A glutamate lay among the methionines and other nonpolar residues of this site, offering a charged partner on a largely greasy, helical surface. The surface belonged to FabR, an HTH-type transcriptional repressor from Gammaproteobacteria. All structures and binding effects here were predicted, not measured, and could be mistaken.

Target sequence: MAIALQKVSRQKQKAETRQKLVDAAAAELASGRSFDTLSLREVAKLAGIAPTSFYRHFHDMEGLGLTLVEQCGEALRKRIHDVLHQASEGRSLIRASVETLFEYFLSNQGMSRMILQESMSRQPEFRRAAERLMQTMSSDLANYLEEEARERGVPLGHARTAADSMVAILFTAGIALLDTPADERDRHVETAILQLRMIMRGAEAMGQT

Starting binder sequence: MDPWDKPIAVAVLFVLGMMMNWPFIRSAPRRARRRIRRASSPGARARARAESRREVDELIERLARSTLDEPKRLLR

Predicted starting complex, target first:
């Protein structure tokens, strides 16, 4: 009995220490830092952990990075479940989704402003990566919209233009929200919802010709 | 309820997921720039650039596929 309780306590403490390393790195990324600018020693210091203790949890910074990507996936799933829960309680699905995105912009302002900075970078590698990200989001989303239209038996024209427009609206509105007074933010959410719906109805209407 | 609300919600949550992965996406070009600077000849720099572009593209494509699959599945 006592040995089993000590073993559980050590496992819990090790997991908590591991999470401190993850949380310290995640906080720096949320402030706008690139992962490759973080050193093992810096992450350990920020977490209040000796650098030699880092290796008890991760082989190297690459292992920490993989854990952060996995936790991003878990965090996304949690946010999607929260959106679905709000919808099950009668809230608008689209509004819950837009609010969740906009809350992320507001809670991660350093990273949000960094995306804008990278799209204007004088370094071609960074500017190209930002452009490629946007192009890939639009391309994958356009394919999804065409798939949905086919499954519903509904015409859809200009799916790529619709996807481009939705991505542009979401980033523009999200970044603009950072400088918007709190009592005006609901209006920005409502405007974004209207814009997104107009784009999709417009694309459908143009597909009927 | 708008007939496109569910696909729009998927789009919004996809953008959210890609934003959450942005710090890793942007790390690839920083590593690429260091490799290009370390190259000792124009030919080596050209190969490093081409290799780095392919690596960045593949990372973004992989993350986008997995990130879009989540809201597609959960909202379906």
């Amino acid at each position: 009995m006592a040995i089993a309780l000590q073993k559980v306590s050590r496992q819990k403490q090790k997991a908590e220490t591991r999470q401190k390393l993850v949380d310290a790195a995640a906080a720096e990324l949320a402030s706008g830092r690139s992962f490759d600018t973080l050193s093992l020693r810096e992450v350990a210091k920020l977490a209040g952990i000796a650098p030699t203790s880092f290796y008890r949890h991760f082989h190297d910074m690459e292992g920490l990075g993989l854990t952060l990507v996995e936790q991003c996936g878990e965090a996304l799933r949690k946010r999607i479940h929260d959106v679905l829960h709000q919808a099950s309680e009668g809230r608008s699905l689209i509004r819950a989704s837009v609010e969740t995105l906009f809350e992320y912009f507001l809670s991660n302002q350093g990273m949000s402003r960094m995306i804008l900075q990278e799209s204007m970078s004088r370094q071609p590698e960074f500017r190209r990566a930002a452009e490629r990200l946007m192009q890939t989001m639009s391309s994958d989303l356009a394919n999804y919209l065409e798939e949905e239209a086919r499954e519903r038996g509904v015409p859809l024209g200009h799916a790529r233009t619709a996807a481009d427009s939705m991505v542009a609206i979401l980033f523009t509105a999200g970044i603009a929200l950072l400088d918007t007074p709190a009592d005006e933010r609901d209006r920005h959410v409502e405007t974004a919802i209207l814009q997104l719906r107009m784009i999709m109805r417009g694309a459908e209407a143009m597909g009927q010709t | 309820m708008d007939p496109w609300d569910k696909p729009i919600a998927v789009a919004v949550l996809f953008v959210l997921g890609m934003m959450m992965n942005w710090p890793f996406i942007r790390s690839a070009p920083r590593r690429a720039r260091r490799r290009i600077r370390r190259a000792s000849s124009p030919g080596a720099r050209a190969r490093a650039r081409a290799e780095s572009r392919r690596e960045v593209d593949e990372l973004i494509e992989r993350l986008a596929r997995s990130t879009l699959d989540e809201p597609k599945r959960l909202l379906r």

The 76-residue minibinder laid its first helix along the site, reaching that glutamate, E118, while its second helix added contacts alongside. Every swap was made in the binder, and each mutant was built on the running best, initially the starting design.

The first mutant combined S27L and A64L. S27 had hydrogen-bonded to target S34 and the backbone of F35, while A64 only grazed target T136 and D140. With the pair introduced, the prediction was looser binding. L27 rested on target F35 without those hydrogen bonds, and L64 made only glancing contact. Lost polar bonding may have mattered, but neither swap was tested alone.

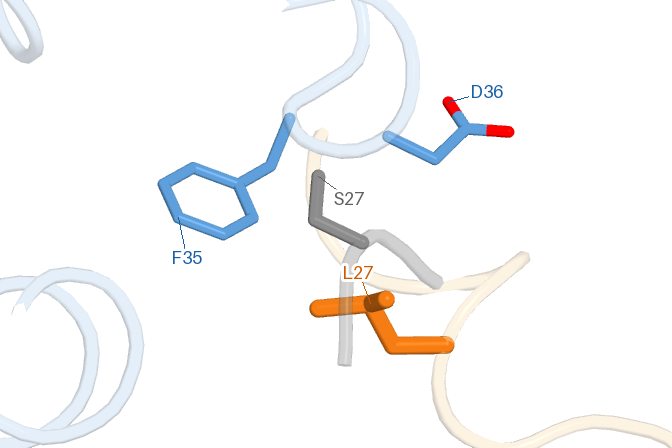
S27L near target F35 and D36, with the old binder overlaid on the new pose, the old side chain gray, the new one orange and target residues blue. Here and below, any dashes link polar atoms that lie close in one sampled model; the text counts only contacts that most of the models share.

L13A shortened a leucine that lay against target I80 and S97. It amounted to a downgrade in predicted binding. Alanine kept I80 but no longer reached S97, and its methyl group probably left this space underfilled.

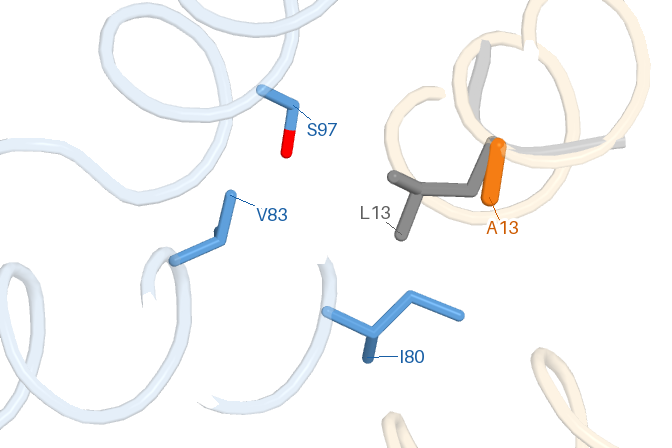
L13A with target I80, V83 and S97.

The binder was next altered by K6R and V12F. K6 had touched target L93, and V12 sat among target S97, V98, L101 and L170. The modelled grip was thereby greatly loosened. R6 added a salt bridge to target E148, and F12 also reached target I94 and L196. The ring may have crowded a pocket suited to valine, although the arginine could have shared the blame.

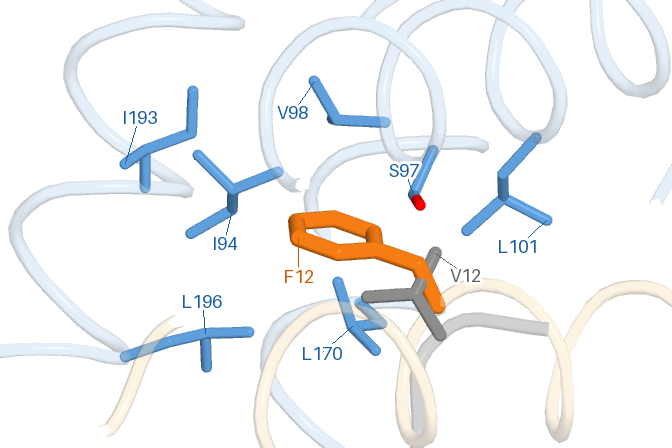
V12F among target I94, S97, V98, L101, L170 and L196.

V12W replaced the same enclosed valine, this time alone. Compared with the running best, it produced looser predicted binding. The indole extended to target F102, A192 and L196, while binder L13 lost target S97 and binder M19 lost target Y104. Accommodating a large ring apparently disturbed packing along the helix, so touching more of the target was no assurance of a better fit.

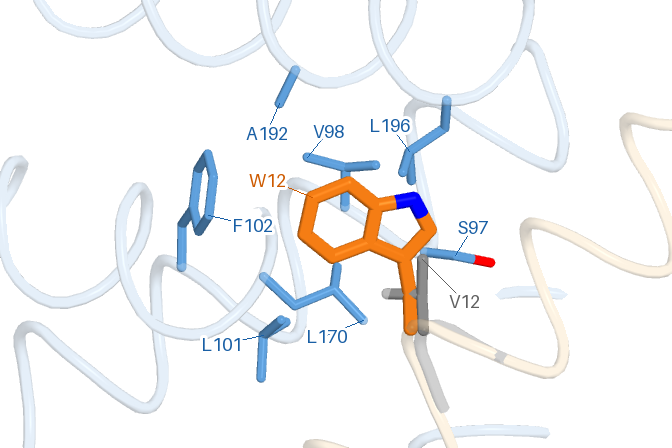
W12 of the V12W mutant among target V98, L101, F102, L170, A192 and L196.

E70D removed a methylene from a second-helix glutamate that leaned on target L76 and formed a salt bridge with R77. Introduced into the binder, it compromised the computed affinity. D70 found no lasting partner, and the pose shifted. The charge was unchanged, so the shorter side chain probably lacked the reach to deliver it.

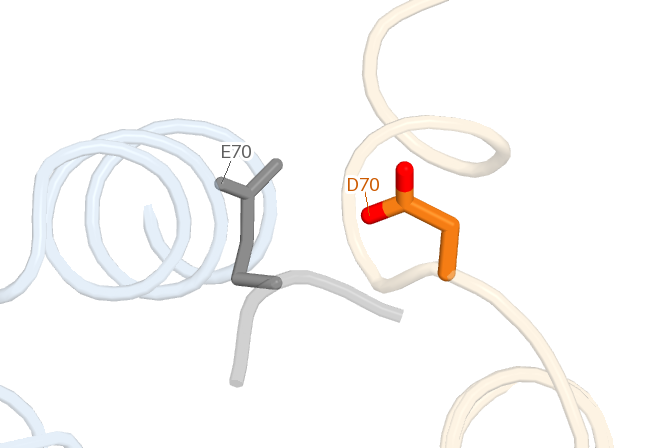
E70D, with the old binder overlaid on the new pose and no target residue near enough to draw.

F14I exchanged the ring lying across target M137, D140 and L141 for a branched aliphatic group. Versus the running best, the mutant was predicted to bind worse. I14 retained only M137. Isoleucine was still hydrophobic, but it seemingly could not cover the patch as the broad, flat phenyl ring had.

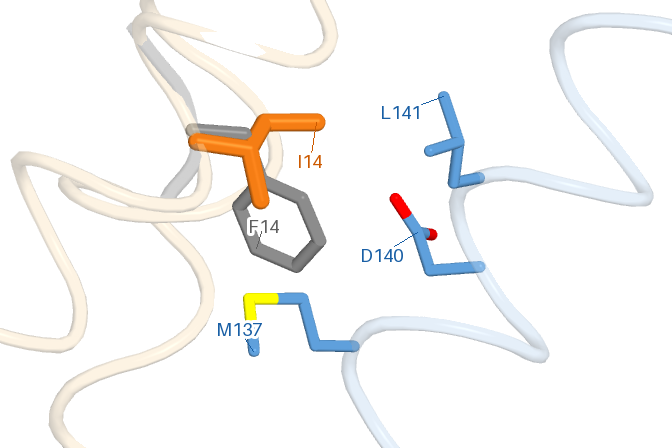
F14I beside target M137, D140 and L141.

N21Q lengthened an asparagine that just brushed target V69 and C72. When it was introduced, predicted binding held steady. Q21 made no persistent contact, suggesting that neither amide contributed much. A hydrogen bond appeared between binder W22 and target E118, without evident benefit.

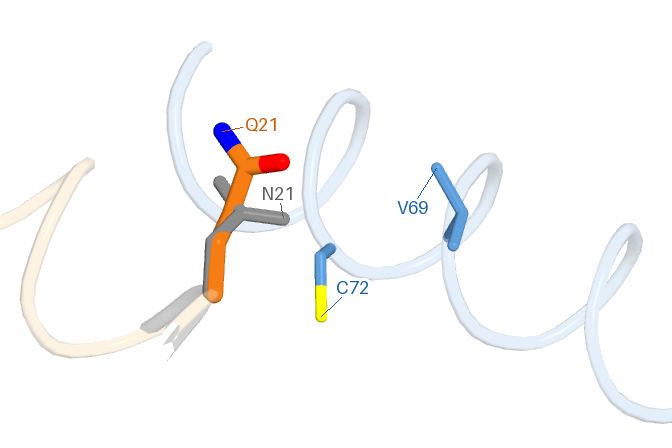
N21Q near target V69 and C72.

P7M and L13Y came together, replacing the proline against target Y144, E148 and R152 and the leucine against target I80 and S97. The pair could be thought of as neutral for predicted binding. M7 traded R152 for target L145, and Y13 spread onto target L76, R79 and V83. Position 13 seemed to have room for a ring, though the swaps could have offset each other.

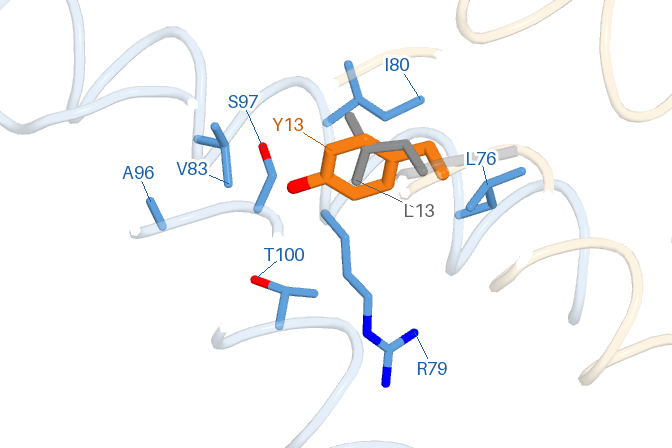
L13Y with target L76, R79, I80, V83 and S97.

The binder was then altered by R26S, removing an arginine that lay on target M114 and formed a salt bridge with E118. Its predicted grip was thereby tightened. S26 hydrogen-bonded to E118, as did binder W22, and binder N21 settled against target C72. A compact hydroxyl may have satisfied the glutamate without the cost of ordering a long, flexible side chain. The tryptophan bond was unlikely to be the whole explanation, having also appeared with N21Q. This mutant became the running best.

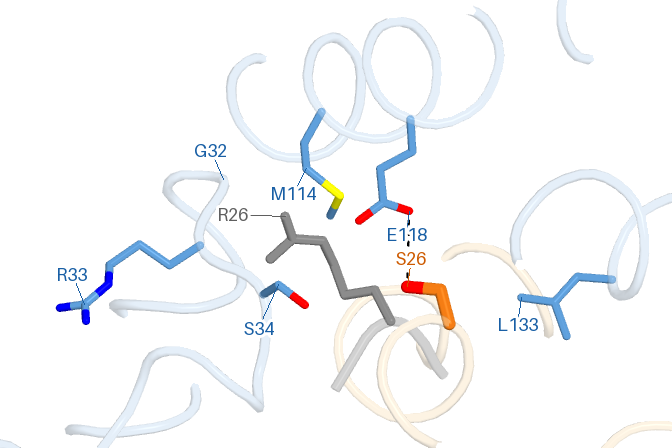
R26S with target S34, M114, E118 and L133.

W22Y, made with S26 in place, changed the tryptophan that donated a hydrogen bond to target E118 and nestled among M114, I115, A130, L133 and M134. Compared with the running best, it produced equivalent predicted binding. Y22 gave up A130 and M134 but preserved the hydrogen bond and the other contacts. Either polar aromatic apparently suited this mixed environment, and the running best kept tryptophan.

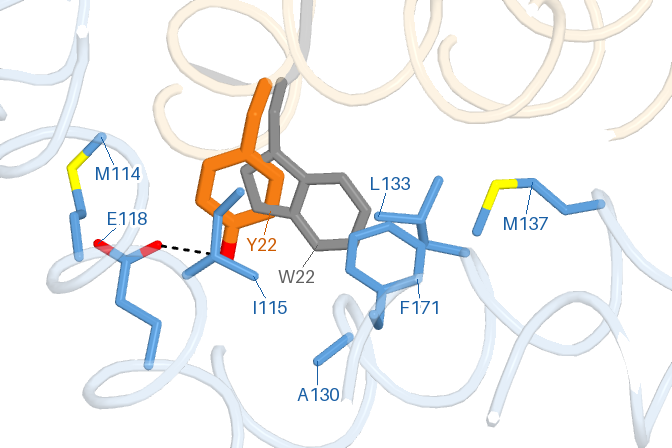
W22Y among target M114, I115, E118 and L133.

L68F enlarged a second-helix leucine that rested against target D140. With this swap in the binder, the computed affinity was conserved. F68 additionally reached target L141 and Y144, but binder F14 lost its contact with L141. The new ring may simply have taken over surface that was already covered. It was not kept.

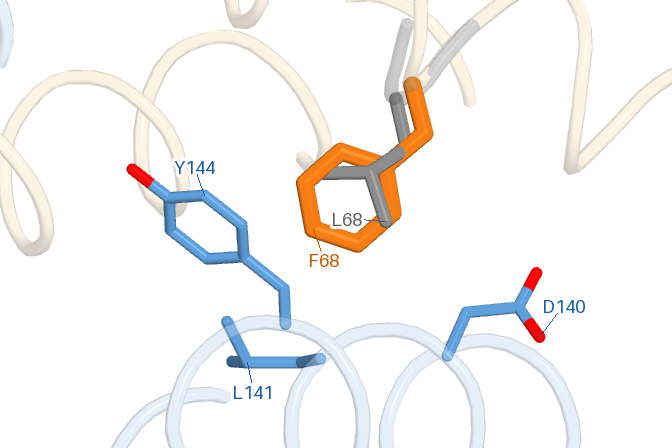
L68F beside target D140, L141 and Y144.

W22Y returned in combination with P29A. W22 still occupied its pocket beside target E118, whereas P29 made only faint contact with target A129. Versus the running best, this mutant was predicted to bind better. Y22 again hydrogen-bonded to E118, A29 met target F126, and binder M18 and M19 regained target L133 and F171, respectively. Since W22Y alone had been neutral, P29A probably supplied the gain, by itself or in concert with the tyrosine. Proline lacks the backbone NH that a helix uses for hydrogen bonding, so alanine may have let this stretch sit more regularly. Both swaps joined R26S in the running best.

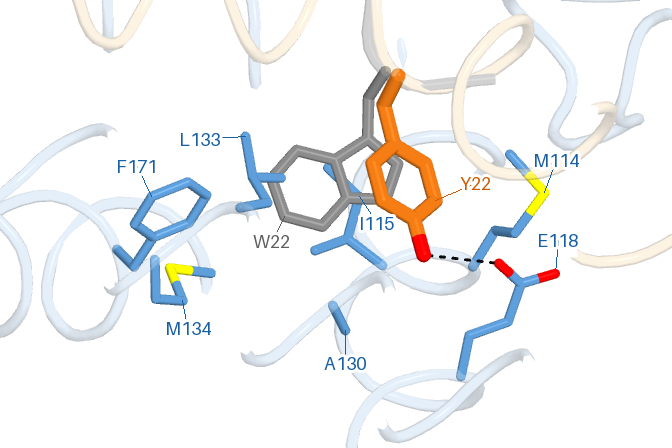
W22Y with target M114, I115, E118, L133 and F171.

V12T and M19V changed the valine enclosed by target S97, V98, L101 and L170 and the methionine against target Y104, F105, I115 and F171. On introducing them, the prediction was steady binding. Both new residues kept the same partners. Threonine is nearly the shape of valine, which supported the idea that size mattered at position 12, and valine seemed long enough at position 19. Neither was carried forward.

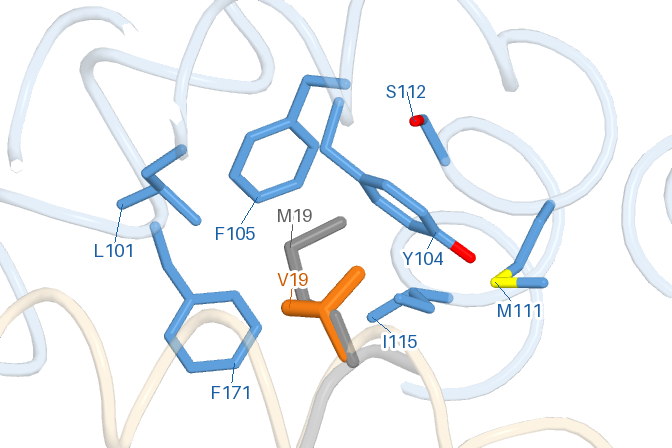
M19V among target Y104, F105, I115 and F171.

I60K and R65K placed lysines in the second helix. I60 had lain against target R132, L133 and T136, while R65 scarcely reached target D140. Together they were a downgrade to predicted binding. K60 left R132 and L133 for target M137 and a salt bridge with D140, and K65 had no stable partner. The new ion pair probably did not repay the lost nonpolar packing, although the two effects were not separated.

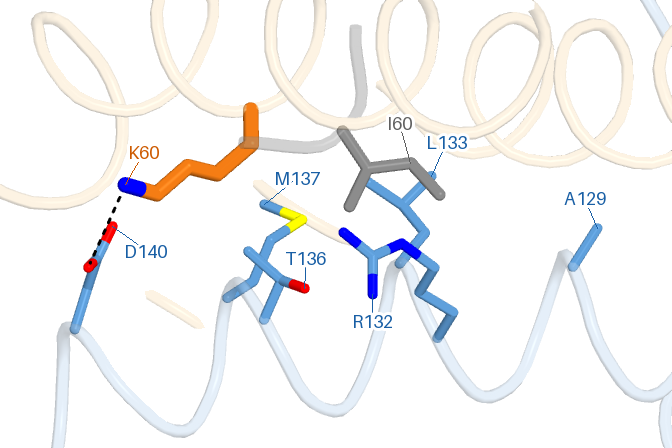
I60K with target R132, L133, T136, M137 and D140.

The binder was altered by E70W, at the glutamate that touched target L76 and paired with R77. Its modelled grip was thereby loosened. W70 lay against R77 but could not form the salt bridge, and it lost L76. Taken with E70D, this suggested that the position needed both negative charge and sufficient length.

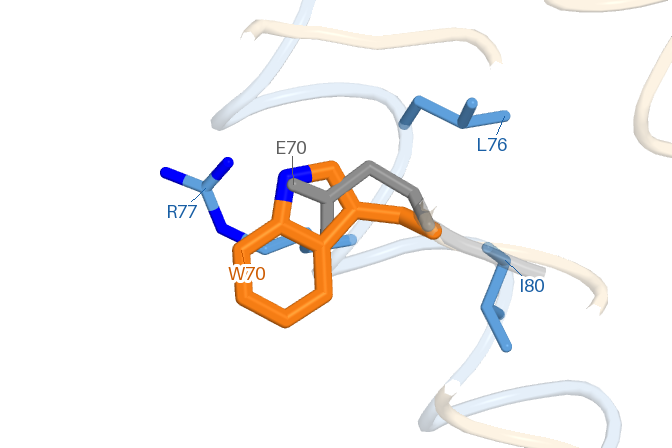
E70W near target L76, R77 and I80.

L13F and S27A replaced the leucine against target I80 and S97 and the serine that now hydrogen-bonded to the backbone of target D36. Compared with the running best, they produced equivalent predicted binding. F13 extended to target L76, R79, V83 and T100, while A27 stayed against target F35 and D36 without the hydrogen bond. Unless the swaps compensated for each other, a ring was again tolerated at 13 and the serine hydroxyl was dispensable. That made bulk at 27, or A64L, a plausible alternative cause of the first mutant's result.

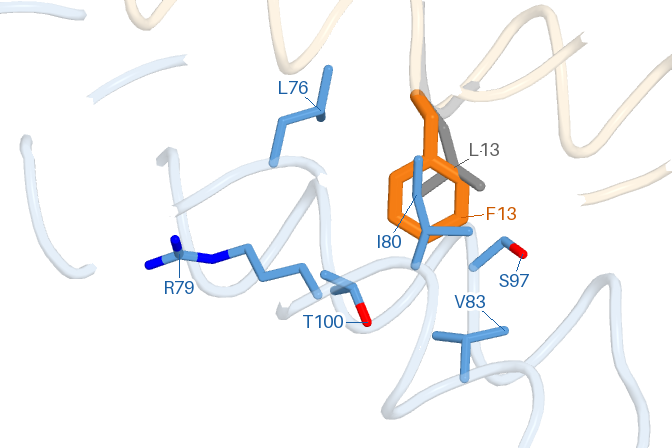
L13F with target L76, R79, I80, V83, S97 and T100.

The best design overall therefore carried R26S, W22Y and P29A. It was predicted to bind far better than the starting design, and its interface was modelled with confidence.

Final binder sequence: MDPWDKPIAVAVLFVLGMMMNYPFISSAARRARRRIRRASSPGARARARAESRREVDELIERLARSTLDEPKRLLR

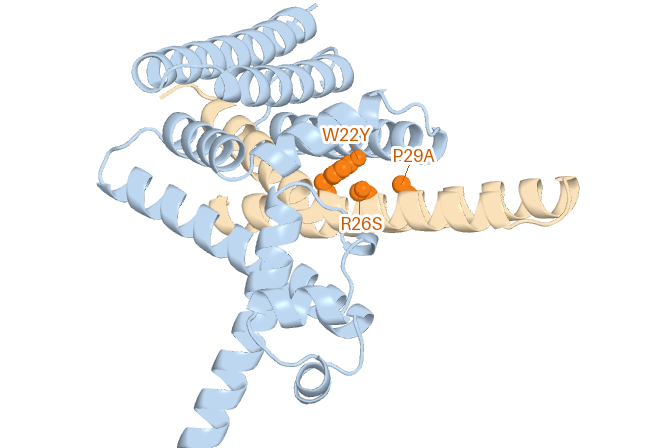
The final complex, with the target pale blue, the binder pale orange and the side chains that differ from the start as orange spheres.

For this target, the predictions favored a first helix whose nonpolar side chains matched the space available. Binder position 12 suited a small, branched residue beside target V98, L101 and L170, position 13 a leucine or possibly a ring against target I80, and position 14 a phenylalanine across target M137 and L141. Around target E118, they favored a hydrogen-bonding aromatic at binder 22 and serine over arginine at 26, with alanine at 29 near target F126 when paired with Y22. On the second helix, they favored glutamate at 70 for target R77 and, less certainly, isoleucine at 60 against target L133. The binder's salt bridges to target D36, R132, R197 and R201 remained in the final model but were never tested directly.

The predictions argued against large rings at binder 12, alanine at 13, isoleucine at 14 and a shortened or uncharged residue at 70. Leucine at 27 and lysine at 60 were also suspect, though each was seen only in a pair. Added contacts alone were a poor guide, and the predicted gains came from mutants that put smaller side chains near target E118 and F126.